Biochemist: The target is an ABM domain-containing protein: MYTATFTFMPGEFDEAFYALDESIAQLTRAMPGYLGEESWTNASTGLVSNVYYWESMEALQALMKHPAHLDAKRQQARWLKGYQVVIAQVVSSYGDGGIEHPLAPRALANRGD

The starting antibody Fv is: VH: EVQLVESGAEVKKPGSSVKVSCKASGDTFSKYVISWVRQAPGQGLEWMGGIFLVRGRKNYAQKFQGRVTITADESTSTAYMELSSLRSEDTAVYYCARIELPEVYPTYKGLALDVWGQGTTVTVSS VL: QSALTQPASVSGSLGQSVTISCTGSSSDIGRGKSVSWYQQHPGKAPNLMIYDSNRASGVSNRFSGSKSGNTASLTISGLQAEDEADYYCSSIRINFYVVFGGGTKLTVL

Folding the sequences together gives this model.
Amino acid sequence: MYTATFTFMPGEFDEAFYALDESIAQLTRAMPGYLGEESWTNASTGLVSNVYYWESMEALQALMKHPAHLDAKRQQARWLKGYQVVIAQVVSSYGDGGIEHPLAPRALANRGD
Amino acid sequence: EVQLVESGAEVKKPGSSVKVSCKASGDTFSKYVISWVRQAPGQGLEWMGGIFLVRGRKNYAQKFQGRVTITADESTSTAYMELSSLRSEDTAVYYCARIELPEVYPTYKGLALDVWGQGTTVTVSS
Amino acid sequence: QSALTQPASVSGSLGQSVTISCTGSSSDIGRGKSVSWYQQHPGKAPNLMIYDSNRASGVSNRFSGSKSGNTASLTISGLQAEDEADYYCSSIRINFYVVFGGGTKLTVL
Repeated sequence: MYTATFTFMPGEFDEAFYALDESIAQLTRAMPGYLGEESWTNASTGLVSNVYYWESMEALQALMKHPAHLDAKRQQARWLKGYQVVIAQVVSSYGDGGIEHPLAPRALANRGD
Repeated sequence: EVQLVESGAEVKKPGSSVKVSCKASGDTFSKYVISWVRQAPGQGLEWMGGIFLVRGRKNYAQKFQGRVTITADESTSTAYMELSSLRSEDTAVYYCARIELPEVYPTYKGLALDVWGQGTTVTVSS
Repeated sequence: QSALTQPASVSGSLGQSVTISCTGSSSDIGRGKSVSWYQQHPGKAPNLMIYDSNRASGVSNRFSGSKSGNTASLTISGLQAEDEADYYCSSIRINFYVVFGGGTKLTVL
């Protein structure tokens, strides 16, 4: 499993942003290997951090190479004041089910089988 | 308890401007988002825009872009909405409403317009 | 029109239950998104009733919110005359862009 973390500072959004955001969300949720997402905002800084979960690097790369996603990336400077992306491999995932989470029904065991 | 108190009713001529104030009672105005919502007679609620004081961040509905200006004065805990080039179809009740923000929150969860002003009637007539 | 679709009207008899639907996109209502519900009596400001699955302070437990897929629902049980009002669903997009449904007039028979 892989995560992609996209942290950004919003600028000024317009109708074009919301239309593009909707179309990318629909594309992503229909892709094989997409596991879900979570988003957090720090009210004191205004930073937004989106964490996306993927079954495989191949699934994530299919989104990253998709023409619609590439077009969205080319336009992001119109709406964002800055951003950082981190892509990481999940080594372990577990919880007690006490919170709602995209990976809550999943376990990534670090076992030799 | 937080309250939002709006300025009084206004009668305006076409082509003029109106500026509605919204004063918040409370001690954390800088952590509020103040949204402006209007309702024409017999119509639904229509979002116009809002202001979040952190980084001076504003957002406007496209329909009102270029005619609406939303500002705030943190020292008086007051937000303002100015609508220019008034037409008869701008006759409506204008509400301010608050979104209160925790320090850190799930971006899409738990947010709502939890406190509303009493509404300001603006009548545009020739 | 509105990005959130509500029926224009619903009706129910005193003591019955009614449900008001609100349908939108996956980015407005879908997985993990919060939907809020507002009650508005004639001549008055809207009043927050439900946010996500929570009741606002002072709201009767006769009011409940639920969500399945891209549809949110407001259920009012034990209908009373004072429940006759307009009801709006809403969601909040990133950067505090507020989306409203078209509104639903509830008539209590």

Structural biologist: All structures and effects here are computed predictions, and real binding may differ.

Biochemist: Numbering each chain sequentially, round one makes VH R57->M, VL I29->M and VL I94->L. VH R57 touches target P10 and hydrogen-bonds to the G46 backbone; VL I29 has no steady contact. VL I94 sits against target F8, F13, F17 and V48, its backbone bonding to Y18. Is this set deleterious to binding?

Structural biologist: No, it is predicted to be advantageous and becomes the current lead. VL L94 keeps target F8, F13 and Y18, neither methionine engages, and VH R55 gains target T45 and G46. These contacts don't clearly explain the improvement.

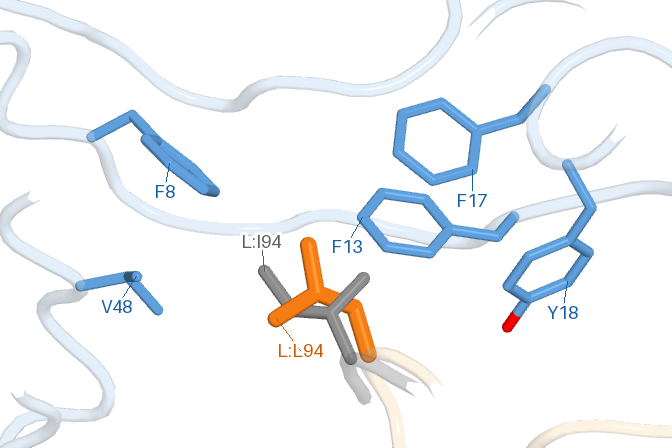
VL I94->L, old side chain gray and new orange, with target F8, F13, F17, Y18 and V48 in blue. Throughout, dashed lines are the polar contacts of just the one model drawn; the text counts only contacts that most of the models share.

Biochemist: Next come VL G32->M and VL N95->F. The glycine has no target partner; the asparagine, in CDR-L3, bonds to the target's G11 backbone and touches F13. Verdict?

Structural biologist: Detrimental, as modelled. VL M32 only grazes target E37. VL F95 rests on target P10 and F13, but its ring cannot replace the amide's hydrogen bond, a plausible cost.

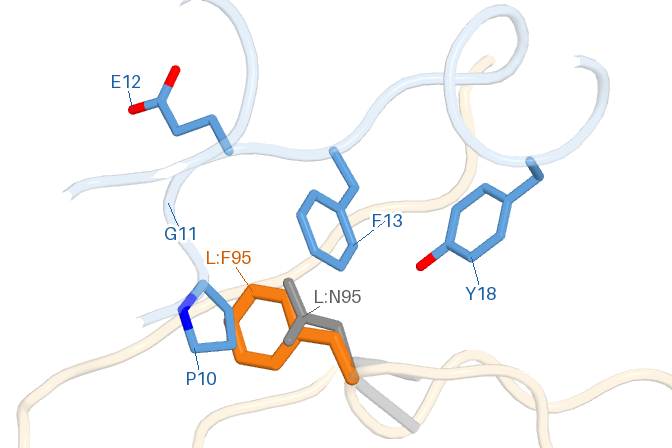
VL N95->F beside target P10, G11 and F13.

Biochemist: Say we engineer in VH K31->L, VH M57->R and VL D28->F, where nothing steadily touches the target. Gain, loss, or no real change?

Structural biologist: A large predicted loss. No reliable bound arrangement emerges, so contacts cannot tell us which mutation is responsible.

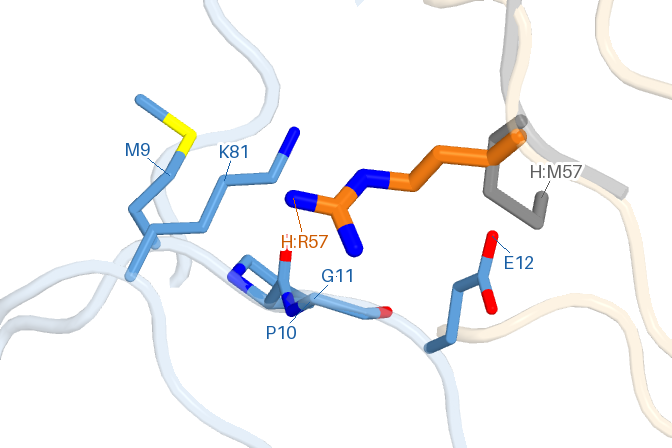
VH M57->R laid onto the current lead's pose, near target M9, P10 and G11.

Biochemist: VH P106, in CDR-H3, leans on target W40, and VL S27 on target E22. Weaker or stronger with VH P106->R and VL S27->T?

Structural biologist: Stronger by prediction, so both carry forward. VH R106 keeps target W40 and reaches the E100 backbone, while VL T27 brushes target Y18 and E22. Arginine's length may let it pack and hydrogen-bond at once, though neither mutation is isolated.

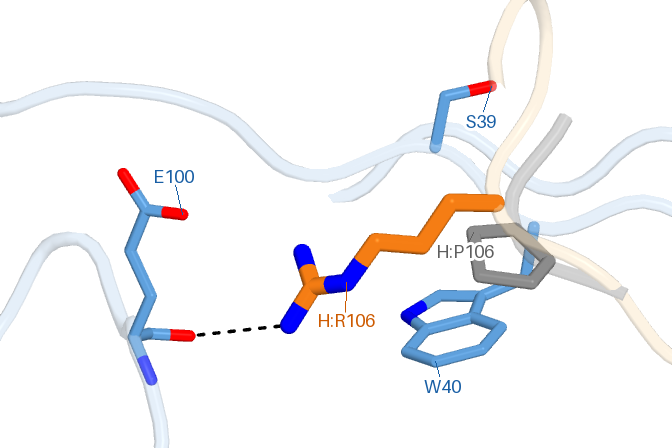
VH P106->R with target S39, W40 and E100.

Biochemist: Categorise VL D28->F with VL N95->F: affinity-enhancing, reducing or neutral. The aspartate lacks steady contacts; the asparagine still holds target G11 and F13.

Structural biologist: Strongly affinity-reducing in the model. VL F28 finds no partner, and VL F95 keeps only target F13. Losing the G11 bond probably hurts, and replacing the aspartate might disturb CDR-L1.

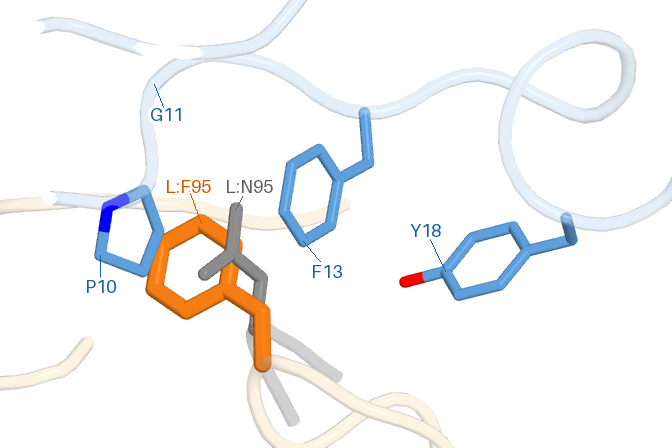
VL N95->F near target G11, F13 and Y18.

Biochemist: Now VH F52->L, VH K109->G and VL V35->G. Only the phenylalanine contacts the target, at A43. Are these deleterious?

Structural biologist: No, they are expected to help, and all enter the current lead. None of the new residues steadily meets the target. VH R106 loses its bond to target E100, but VH R55, Y105 and Y108 gain target S44, A43 and S39, respectively. Smaller side chains may let the loops settle differently.

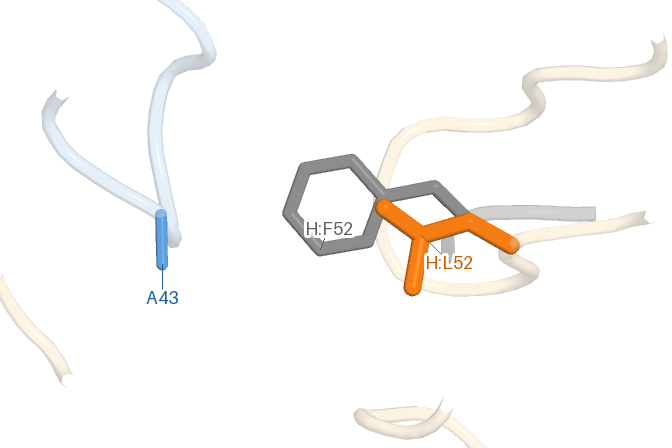
VH F52->L beside target A43.

Biochemist: VH R106 lies against target W40, and VL N95 against target G11 and F13. Verdict on VH R106->G with VL N95->I?

Structural biologist: Predicted to be detrimental. VH G106 hardly reaches target S39, and VL I95 touches target P10 and F13 without bonding to G11. Either that missing bond or the lost tryptophan packing could account for it.

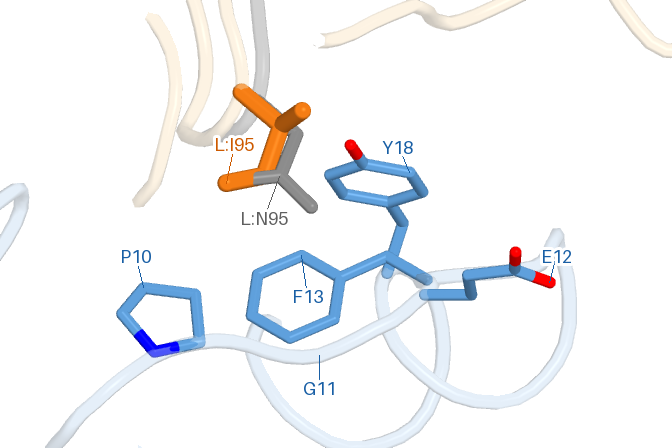
VL N95->I with target P10, G11 and F13.

Biochemist: Suppose we introduce VH E103->D, VL T27->S and VL R31->E. VH E103 pairs backbones with target A43. VL T27 touches target D21 and bonds to E22, while VL R31 forms salt bridges with target D21 and E37, close to R29. Gain, loss, or no real change?

Structural biologist: A computed loss. VH D103 and VL S27 preserve the hydrogen bonds, but VL E31 merely skims target R29. Both salt bridges disappear, and an acid probably suits that acidic patch poorly.

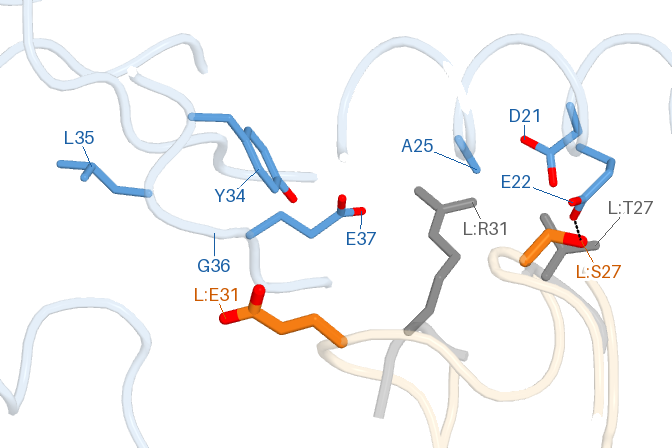
VL T27->S and VL R31->E near target D21, E22 and E37.

Biochemist: VH T107 pairs backbones with target S39, also bonds to S39, W40 and T41, and touches V48. VL R31 bridges target D21 and E37; VL N95 bonds to target G11. Weaker or stronger with VH T107->S, VL R31->S and VL N95->P?

Structural biologist: Much weaker, the prediction says. VH S107 retains most of its bonds, but VL S31 loses contact and VL P95 keeps only target F13. The lost VL polar interactions are likely contributors.

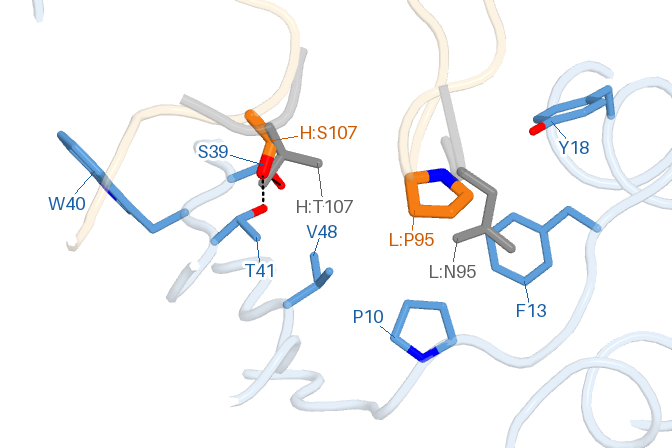
VH T107->S and VL N95->P with target F13, S39, W40 and T41.

Biochemist: VH S30 has no steady partner; VL L94 touches target F13 and F17 and bonds to Y18. How would you categorise VH S30->R with VL L94->I?

Structural biologist: About affinity-neutral as computed, so the current lead stays. VH R30 remains unengaged, and VL I94 adds target F8. This aromatic patch seems to accept either aliphatic side chain.

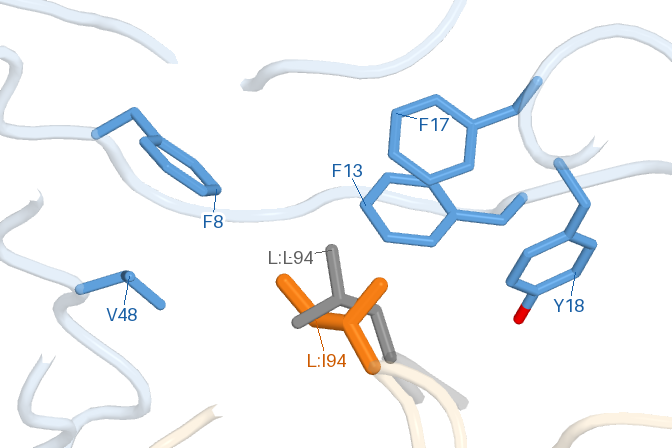
VL L94->I among target F8, F13, F17 and Y18.

Biochemist: Is VL L94->I deleterious alongside VH R55->N and VH R106->P? The leucine sits as before, VH R55 touches target S44 and G46, and VH R106 touches target W40.

Structural biologist: Yes, the combination is predicted to be deleterious. VH N55 loses both contacts, VH P106 keeps target W40, and VL I94 adds target F8 and V48. Since isoleucine looks tolerated in the previous round, suspicion falls on the arginine replacements.

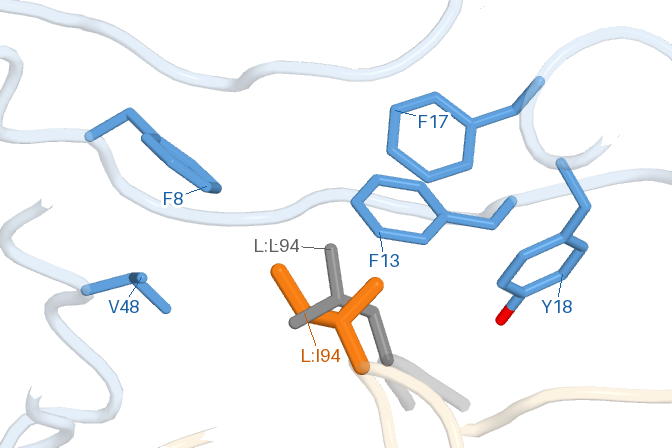
VL L94->I with target F8, F13, F17 and V48.

Biochemist: VH K31 has no lasting contact, while VH T107 bonds along target S39 to T41. Verdict on VH K31->F with VH T107->V?

Structural biologist: Severely detrimental in the model, with no trustworthy pose to inspect. Valine has threonine's shape without its hydroxyl, which suggests lost hydrogen bonds, but the phenylalanine could contribute too.

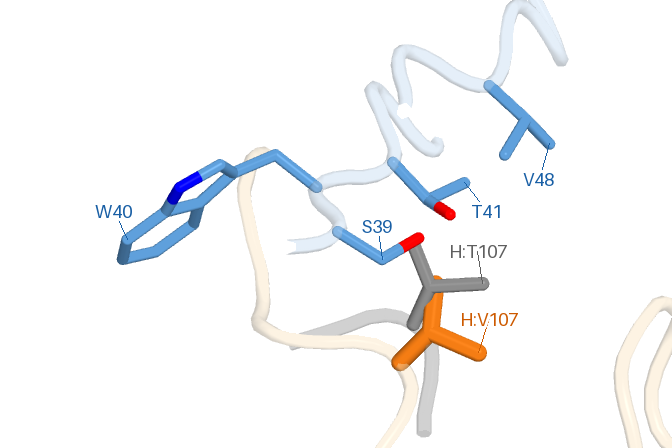
VH T107->V near target S39, W40 and T41.

Biochemist: Say we make VH Y105->N, VH R106->L and VH T107->L. The tyrosine pairs backbones with target T41 and lies over T41 and A43; the other two hold target S39 to T41. Gain, loss, or no real change?

Structural biologist: A large loss is expected. VH N105 keeps only its backbone bond, VH L106 still touches target W40, and VH L107 meets target S39 without any hydrogen bonds. Losing tyrosine packing and threonine bonding probably loosens CDR-H3 from this strand.

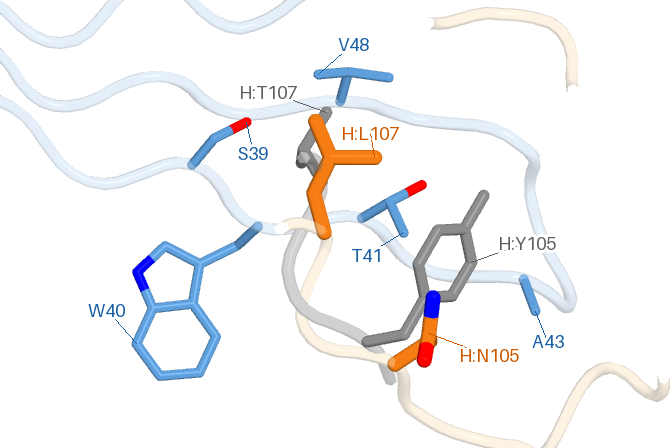
VH T107->L and VH Y105->N along target S39, T41 and A43.

Biochemist: VL S26 bonds through its backbone to target E22, and VL G32 has no partner. Weaker or stronger with VL S26->D and VL G32->M?

Structural biologist: Stronger as modelled, making this the current lead. VL D26 keeps that bond despite the like charges, lies against target A25, Q26 and R29, and forms a salt bridge with R29. The VL G30 backbone also bonds to target R29, while VL M32 makes no steady contact. Charge pairing on this helix is a plausible reason, though the methionine could act indirectly.

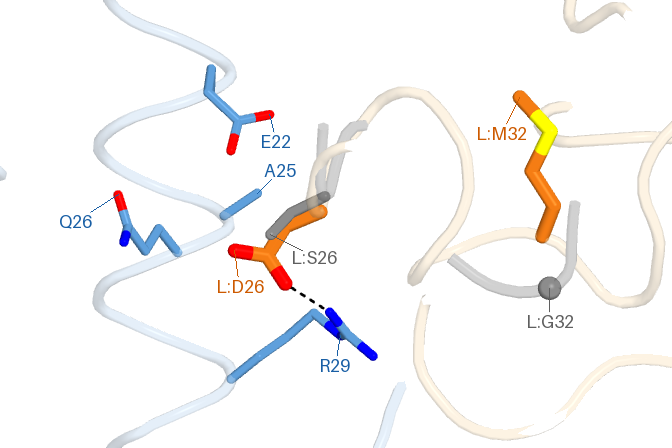
VL S26->D and VL G32->M with target E22, A25, Q26 and R29.

Biochemist: VH R106 still rests on target W40, and VL R31 bridges target D21 and E37. Categorise VH R106->L with VL R31->L.

Structural biologist: Sharply affinity-reducing, by prediction. The complex is too uncertain for reading contacts, but leucine cannot form salt bridges, and their loss would fit the other rounds that replace VL R31.

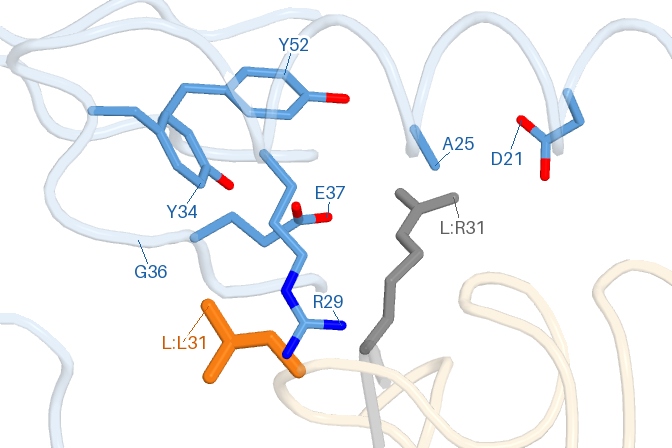
VL R31->L near target D21, R29 and E37.

Biochemist: VH T107 has its network with target S39 to T41, and VL G30 its backbone bond to target R29. Is VH T107->I with VL G30->P deleterious?

Structural biologist: Yes, heavily so in the prediction. VH I107 touches target S39 and V48, and VL P30 touches target R29, but neither hydrogen-bonds. Nonpolar packing apparently cannot compensate.

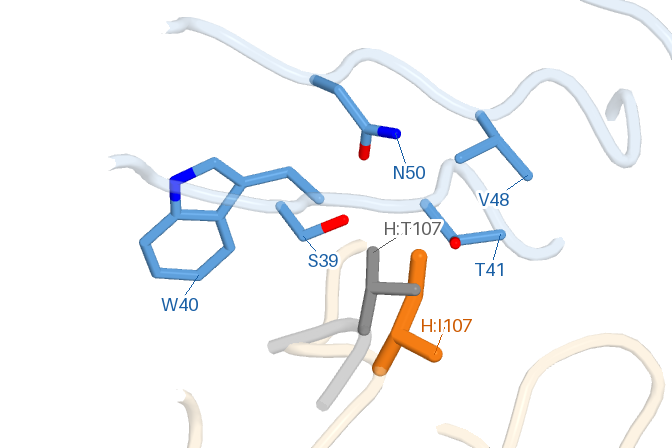
VH T107->I beside target S39, T41 and V48.

Biochemist: And the verdict on VH T107->V with VL T27->S? The former threonine has that same network; the latter touches target D21 and bonds to E22.

Structural biologist: Highly detrimental, as computed. VL S27 keeps target E22 but loses D21. VH V107 retains backbone pairing and packs along the strand, yet its side-chain bonds vanish. That points to the hydroxyl, although the serine may share the blame.

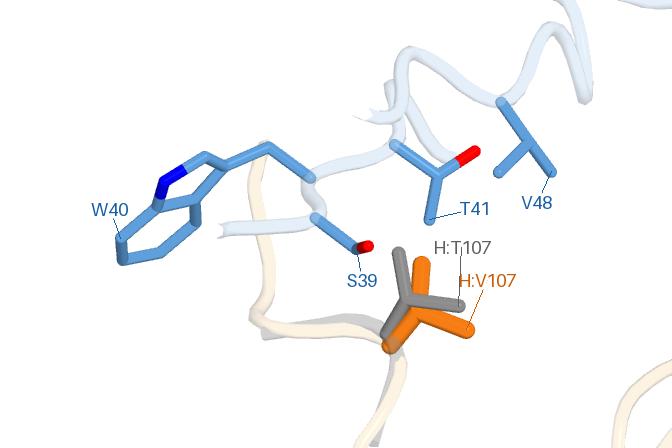
VH T107->V against target S39, W40 and T41.

Biochemist: Which design comes out best overall?

Structural biologist: The lead from round fourteen, predicted to be far better than the start. It carries VH F52->L, R57->M, P106->R and K109->G, plus VL S26->D, I29->M, G32->M, V35->G and I94->L.

Its sequence is: VH: EVQLVESGAEVKKPGSSVKVSCKASGDTFSKYVISWVRQAPGQGLEWMGGILLVRGMKNYAQKFQGRVTITADESTSTAYMELSSLRSEDTAVYYCARIELPEVYRTYGGLALDVWGQGTTVTVSS VL: QSALTQPASVSGSLGQSVTISCTGSDTDMGRMKSGSWYQQHPGKAPNLMIYDSNRASGVSNRFSGSKSGNTASLTISGLQAEDEADYYCSSIRLNFYVVFGGGTKLTVL

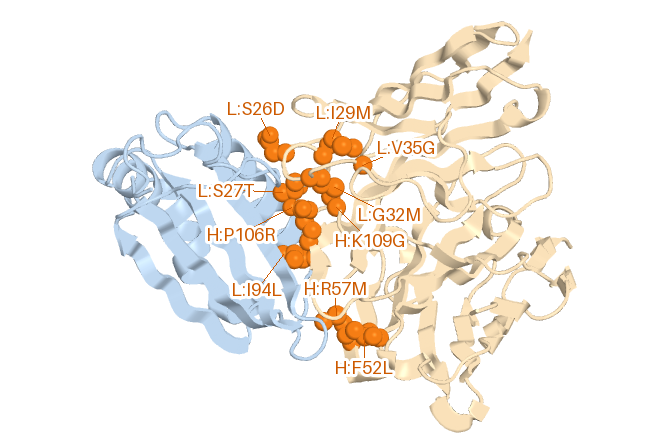
The whole final complex, target pale blue and binder pale orange, with side chains that differ from the start as orange spheres.

Biochemist: So what does this target want from a binder?

Structural biologist: The predictions favor CDR-H3 running along target S39 to A43, with backbone bonds from VH E103, Y105 and T107. They prefer threonine's hydroxyl at VH 107, tyrosine packing at VH 105, and arginine at VH 106 against target W40.

In CDR-L1 they favor complementary charges, with VL D26 facing target R29 and VL R31 facing target D21 and E37, plus a hydroxyl at VL 27 for target E22. In CDR-L3, leucine or isoleucine at VL 94 suits the target's phenylalanines, and the VL N95 amide suits the target's G11 backbone.

They disfavor nonpolar replacements at VH 107 or VL 95, losing arginine at VL 31, and possibly bulky hydrophobes at VH 31 or VL 28. Every round combines mutations, so each of these preferences remains an inference.